The binder covered a stretch of β-sheet and adjoining loops on a PaaI family thioesterase from Pseudomonadota. This surface combined exposed aliphatic and aromatic side chains with scattered polar and charged ones.

Target sequence: MTDIPAGFEPFYRKSPVTEPWEPIYCKKTPDAVVLAVRLAKAHTNARGFAHGGFISALADNAMGHSLVSKLDPERQSAVTVNLTVDFLGSAQIGQWVEFTTTFVKTGGTLCFTQCFVSADGVPVARANAVFRVVERTI

Starting minibinder, 63 residues: FLLAGITEQDVEDALEAQQEQNEIFLKKIGGMFSKEQIEALRKHVSGRTQRIYEEYMAVYEAQ

Co-folded model of the target and the binder:
């Protein structure tokens, strides 16, 4: 019920699309911003498993935040150019679902990322994204 | 336009990096599937990556 793995704290960024999925947790490492949820009804499809759209959106969010954390998050943001998700398995209510960015490559115009999604340590998805870094507008 | 100003080098670097990450992915999940399934998946993800970056190259060439 309140069992949050060590190192995780409430996620410091808010967005309208992710508000219904709160509480969202984060663990900041030198290489990534790991996002996680304790899977609940709000994250599920009609069959009671993690919704593919939820998985996709939070993977995109985790990769984007991990990318800009390596740049200048006060002045820059990332806009998704391409998002690809390979769904490997399912997650159920009560599982701890982590979104870990394992690869970030910055380029001249485009940046490239990869994220693994695990449920209680078992891979359930792999995501890749291409971002364009832009100046943050207010 | 999100792809405005891309370079040939950006596209080539991206293709190479993404294919390397596809191989890392296949190794990570290799114990979950048969050899035949892994080879089919390798062909699928490699081909998908190639097609995506060919489209980016076409955008570059149209600039």

All structures and outcomes described here were computed, and none was tested experimentally.

In the starting model, the binder's N-terminal loop lay against target Val79, Val81, Leu110 and Arg132. Its first helix crossed target Phe112, Phe103 and Phe116, and its second reached target Thr84 and Asp86. Each trial edited the best binder so far, called the reference, and was compared with it.

## Trial 1: R48N

Binder Arg48, in the second helix, rested against target Thr84 and formed a salt bridge with Asp86, close to the target's like-charged Arg126. The predicted binding verdict on R48N was a large decline. The variant had no reliable placement, plausibly because asparagine is too short and lacks the charge to replace that bridge.

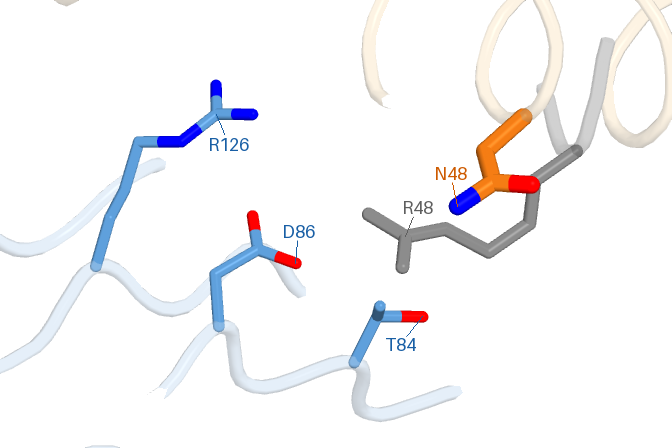
The R48N edit, with the old side chain in gray, the new one in orange, and target Thr84, Asp86 and Arg126 in blue. Here and below, any dashes link polar atoms that lie close in one sampled model; some don't hold up in repeat predictions, and the text doesn't count them.

## Trial 2: I6A

Ile6, in the binder's N-terminal loop, lay against target Thr109 and Leu110. The I6A variant was predicted to bind less strongly. Its position on the target was uncertain, and alanine's single methyl group probably covered too little of this patch.

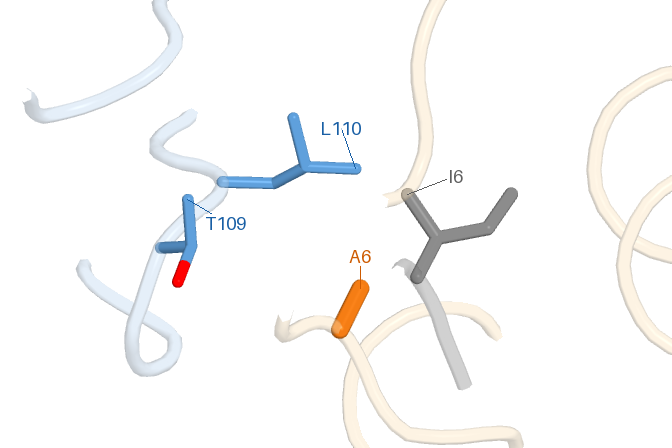
The I6A edit beside target Thr109 and Leu110.

## Trial 3: Q37E and A62S

Neither Gln37 nor Ala62, both in the binder's second helix, touched the target consistently. Put simply, Q37E with A62S made the modelled binder hold far less tightly. No dependable arrangement emerged, and direct contacts did not explain the loss.

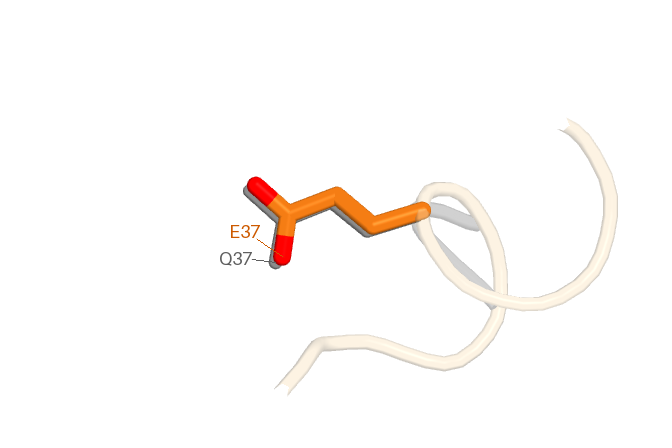
The Q37E edit, with no target residue near enough to be drawn.

## Trial 4: L2T

Binder Leu2, in the N-terminal loop, sat against target Val79 and Val81, while its backbone hydrogen-bonded to target Arg132. For L2T, the computed verdict was weaker binding. The variant could not be placed with confidence. Smaller and more polar, threonine was probably a poorer partner for the valines.

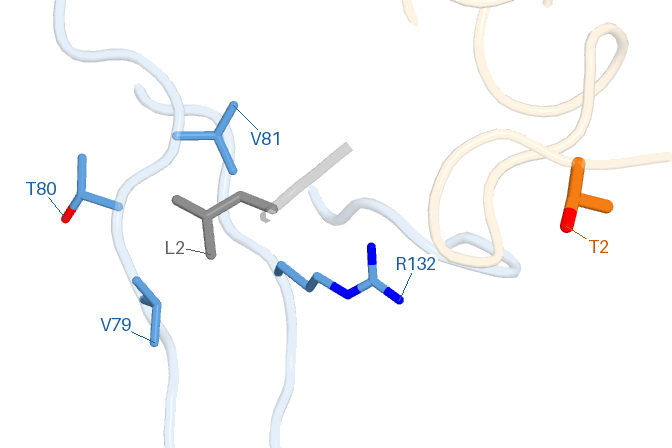
The L2T variant laid onto the earlier design's pose, with target Val79, Thr80, Val81 and Arg132.

## Trial 5: I6S and Q21R

Binder Ile6 contacted target Thr109 and Leu110, while Gln21, in the binder's first helix, leaned on target Phe103 and hydrogen-bonded to target Gln114. The variant with I6S and Q21R was expected to bind far less strongly. Its placement was unreliable. Serine, like alanine earlier, removed hydrophobic bulk from position 6, but its effect could not be separated from that of the new arginine.

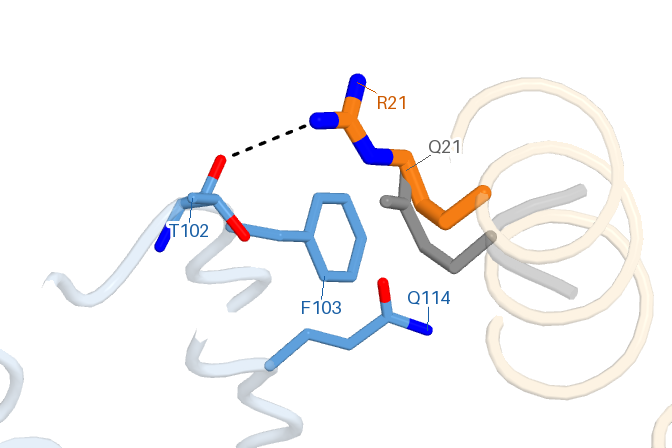
The Q21R edit with target Thr102, Phe103 and Gln114.

## Trial 6: R48G

R48G removed the binder side chain that met target Thr84 and paired with Asp86. In short, the edit made the predicted attachment far looser. The model settled on no clear arrangement. Loss of the salt bridge was again a likely cause, and flexible glycine may also have destabilized the helix.

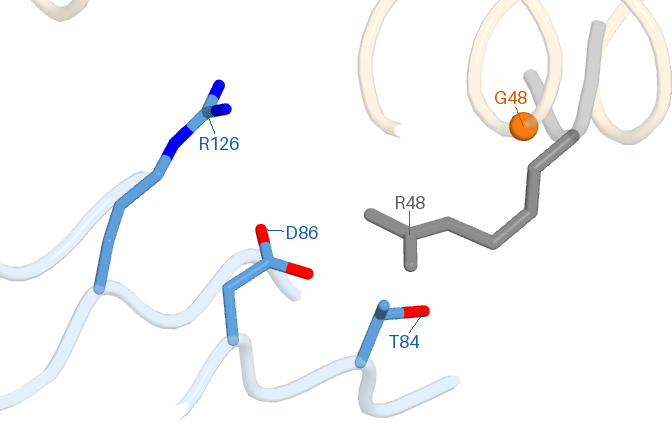
The R48G edit near target Thr84, Asp86 and Arg126.

## Trial 7: Q18E

Gln18, in the binder's first helix, rested against target Asn128. The verdict on Q18E was a large improvement in predicted binding, and the variant became the reference.

Glu18 itself only grazed target Asn128. Nearby, binder Asp13 gained contact with target Lys105, binder Glu16 formed a salt bridge with that lysine, and binder Ala17 met target Phe103. Binder Gln21 lost a hydrogen bond to target Gln114, and binder Ile29 left target Leu88. The benefit may therefore have come from a reseating of the helix.

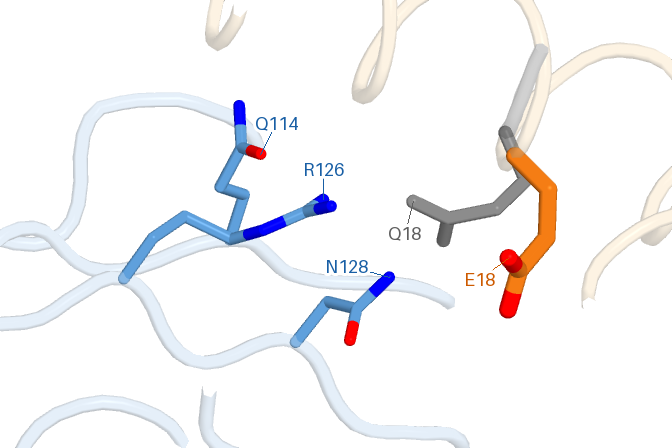
The Q18E edit with target Gln114, Arg126 and Asn128.

## Trial 8: I24M

In the new reference, Ile24 of the binder's first helix touched target Phe103 and Phe116. The I24M variant was predicted to bind about as strongly and was not retained. Methionine kept target Phe103 and exchanged Phe116 for Thr102, while binder Gln21 lost its backbone hydrogen bond to target Gln114. One hydrophobic side chain apparently served about as well as the other.

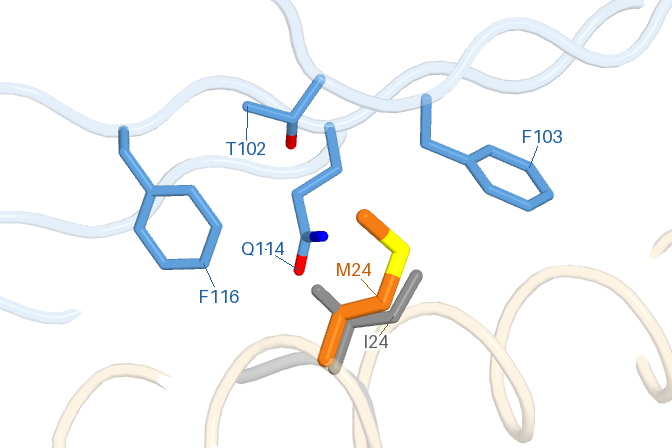
The I24M edit among target Thr102, Phe103, Gln114 and Phe116.

## Trial 9: F25E

Binder Phe25, in the first helix, lay against target Leu88, Phe116 and Arg126. Put simply, F25E made the binder stick far less tightly in the prediction.

Glutamate formed a salt bridge with target Arg126 but gave up Leu88 and Phe116 and approached the target's negative Asp86. Binder Asn22 lost its hydrogen bond to target Arg126, and binder Arg48 left target Thr84. Lost hydrophobic cover and charge repulsion probably outweighed the gains, which included a hydrogen bond from binder Glu18 to target Asn128.

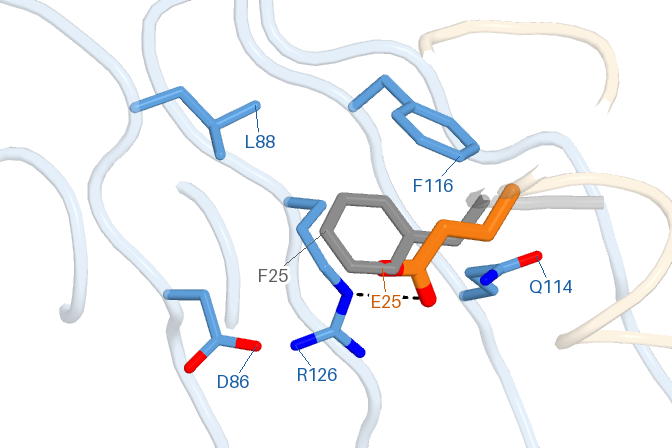
The F25E edit with target Asp86, Leu88, Phe116 and Arg126.

## Trial 10: L3I and E20R

Leu3 in the binder's loop touched target Val81, and Glu20 in its first helix touched target Phe103. The computed verdict on L3I with E20R was much weaker binding. No trustworthy placement was found. Either the altered branching at position 3 or the charge reversal at position 20 could have been responsible.

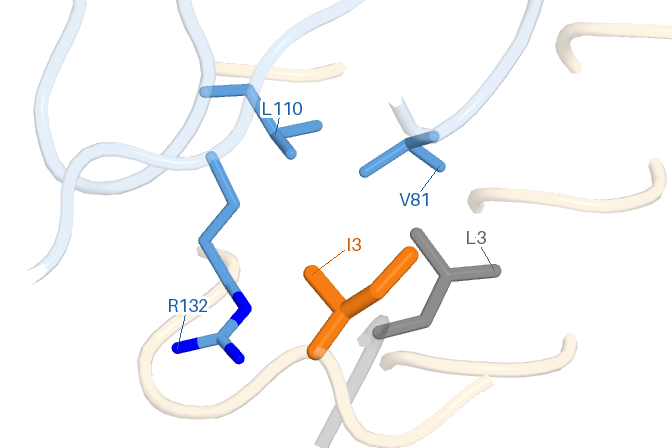
The L3I edit beside target Val81, Leu110 and Arg132.

## Trial 11: D10E and Y56F

Binder Asp10, in the first helix, hydrogen-bonded to the backbone and side chain of target Thr109 and touched Leu110. Binder Tyr56, in the second helix, met the same leucine. The variant with D10E and Y56F was predicted to bind far less strongly.

Glu10 bonded to the backbone of target Thr109 and Leu110, and Phe56 moved to target Val130. The binder's N-terminal loop gained contacts, but its Asp13 left target Lys105 and Phe112, and its Glu16 lost the salt bridge. The longer acid may have displaced the helix, although neither edit was tested alone.

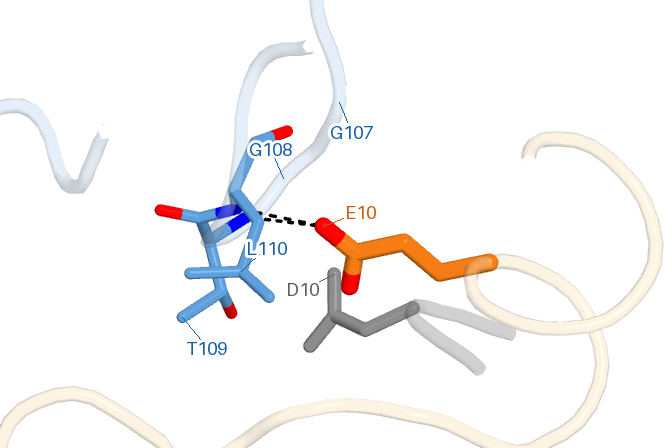
The D10E edit with target Gly107, Gly108, Thr109 and Leu110.

## Trial 12: A14I

Ala14, in the binder's first helix, faced target Phe112. In plain terms, A14I left the modelled hold about as before, and the reference stood. Isoleucine reached target Leu110 as well as Phe112, but binder Tyr56 shifted from target Leu110 to Val81, and binder Asp13 left target Lys105. The added bulk seemed to redistribute contacts without net benefit.

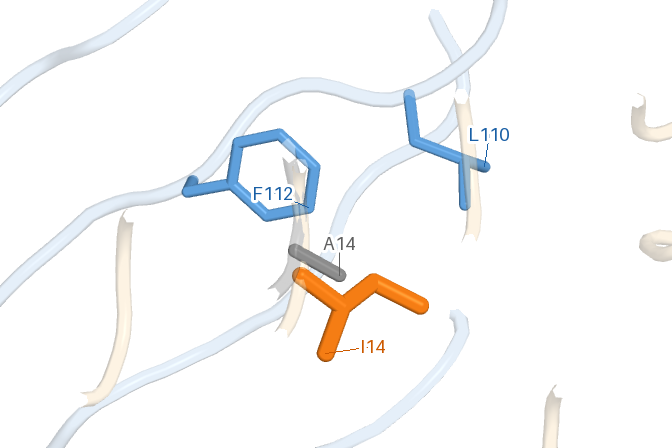
The A14I edit beside target Leu110 and Phe112.

## Trial 13: F1L and A14P

The binder's terminal Phe1 only brushed target Arg132, while its Ala14 sat against target Phe112. For F1L with A14P, the predicted verdict was a large loss of binding.

Leu1 remained marginal, and Pro14 touched target Lys105 and Phe112. Binder Gln9 and Asp10 gained contacts with target Gly107 and Gly108, respectively, whereas binder Asp13 and Glu16 lost theirs with target Lys105. Proline, which lacks a backbone amide hydrogen, may have distorted the helix, but its effect was not isolated.

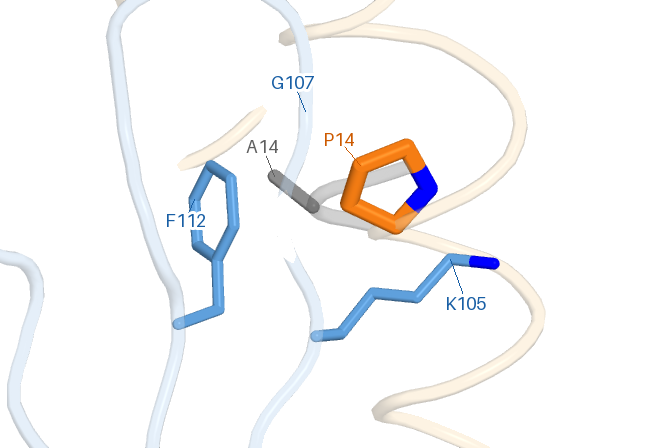
The A14P edit, with the old binder laid onto the new pose, near target Lys105, Gly107 and Phe112.

## Trial 14: E18H and F25L

Binder Glu18 grazed target Asn128, and binder Phe25 contacted target Leu88, Phe116 and Arg126. The variant with E18H and F25L was expected to bind more strongly, and both edits passed into the reference.

His18 lightly touched target Phe112, Asn128 and Val130, and Leu25 retained target Phe116 and Arg126. Binder Ile29 took over the contact with target Leu88, while binder Ile24 left target Phe103. Leucine may have preserved hydrophobic cover while letting the helix settle differently, but the gain could not be assigned to either edit.

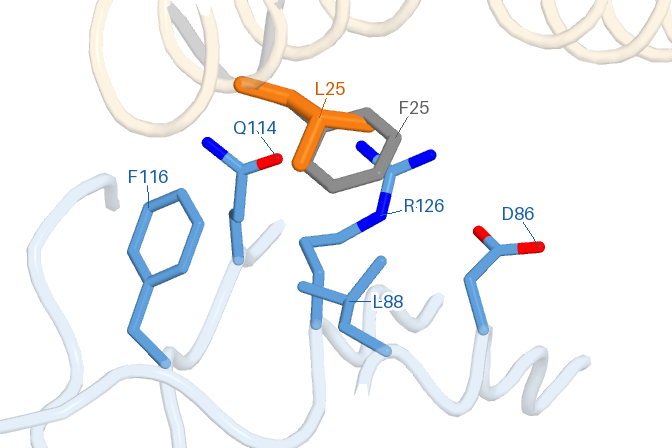
The F25L edit with target Asp86, Leu88, Phe116 and Arg126.

## Trial 15: Y56I

Binder Tyr56 now lay against target Leu110 and Val130. Put simply, Y56I made the computed grip far weaker. The variant's position was poorly defined. Shorter, β-branched isoleucine probably could not span this patch from the second helix as the aromatic ring had.

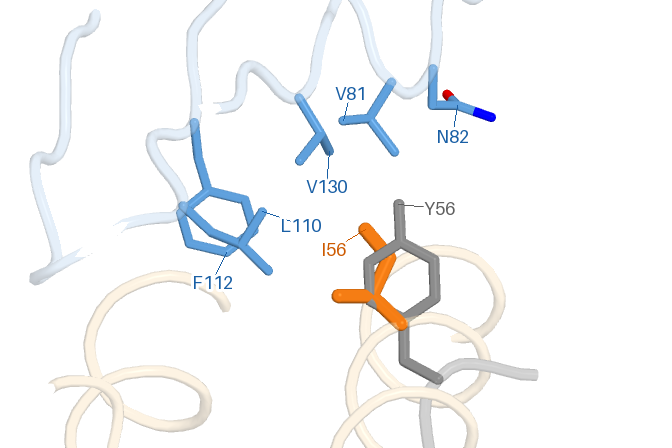
The Y56I edit near target Val81, Leu110, Phe112 and Val130.

## Trial 16: N22Y

Asn22, in the binder's first helix, made only glancing contact with target Arg126. The modelled binding verdict on N22Y was a steep decline. Tyrosine pressed against that arginine, but binder Gln21 lost its hydrogen bond to target Asn128. The bulky ring may have made its own contact at the expense of its neighbour's.

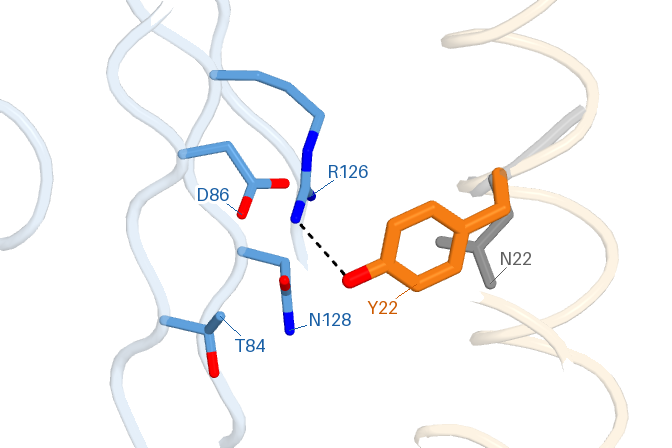
The N22Y edit with target Thr84, Asp86, Arg126 and Asn128.

## Trial 17: L3V and R48I

Binder Leu3 covered target Val81 and Leu110, and binder Arg48 still engaged target Thr84 and Asp86. The variant with L3V and R48I was predicted to bind much less strongly.

Val3 scarcely reached target Val81 and Arg132, and Ile48 found no lasting partner. Binder Leu2 lost target Val79 and Arg132, and binder Ile6 lost target Leu110, although contacts formed around target Gly108. Loss of the salt bridge fitted the earlier results at position 48, and a loosened N-terminal loop may have added to it.

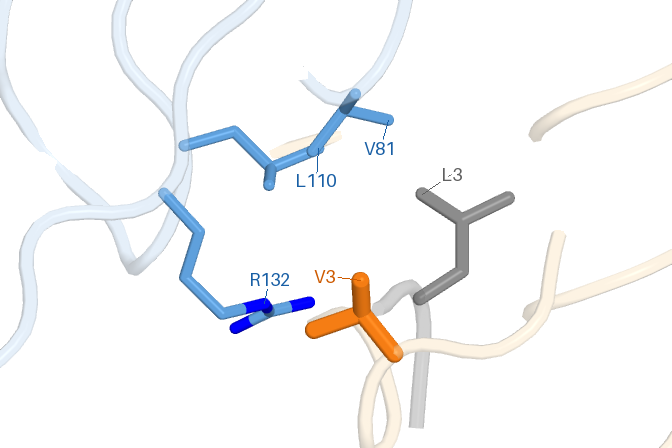
The L3V edit beside target Val81, Leu110 and Arg132.

## Trial 18: L2F and L25Y

Binder Leu2 touched target Val79 and Val81 and bonded through its backbone to Arg132, while binder Leu25 met target Phe116 and Arg126. In short, L2F with L25Y left predicted binding about unchanged, and neither edit was kept.

Phe2 preserved the leucine's contacts. Tyr25 added target Leu88 and a hydrogen bond to Asp86, but binder Asp13 lost target Lys105. Both positions appeared to accept an aromatic ring, although opposing effects could have cancelled.

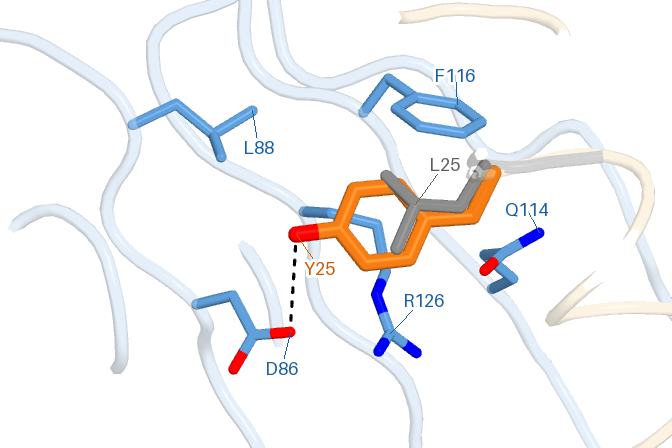
The L25Y edit with target Asp86, Leu88, Phe116 and Arg126.

## The final design and the target's preferences

The best design came from trial 14. It differed from the start by Q18H and F25L and was predicted to bind far more strongly, with a confidently modelled interface.

Final sequence: FLLAGITEQDVEDALEAHQEQNEILLKKIGGMFSKEQIEALRKHVSGRTQRIYEEYMAVYEAQ

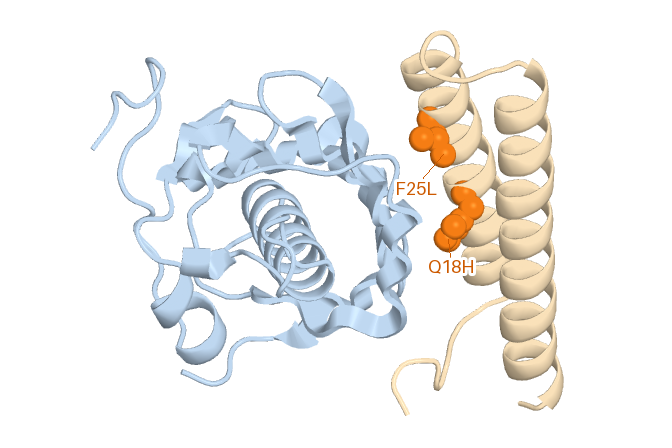
The whole final complex, with the target in pale blue, the binder in pale orange, and side chains that differ from the start as orange spheres.

The predictions favored sizeable hydrophobic side chains at binder positions 2, 3 and 6, over target Val79, Val81 and Leu110. In the second helix they favored Tyr56 across target Leu110 and Val130, and Arg48 opposite target Asp86.

Along the binder's first helix, they favored Asp10 bonded to target Thr109, Asp13 and Glu16 beside target Lys105, and Gln21 bonded to target Asn128. Alanine or isoleucine suited position 14, and hydrophobic residues at 24, 25 and 29 covered target Phe116 and Leu88. At position 18, glutamate, or histidine together with Leu25, fared better than the starting glutamine despite little direct contact.

Single edits argued against small or polar replacements at binder positions 2 and 6, removal of Arg48, an acid at 25, tyrosine at 22 and isoleucine at 56. Glutamate at 10 and proline at 14 were disfavored only in paired edits. Overall, the predictions favored keeping hydrophobic cover and existing polar pairings together, since a new contact made at their expense often brought no benefit.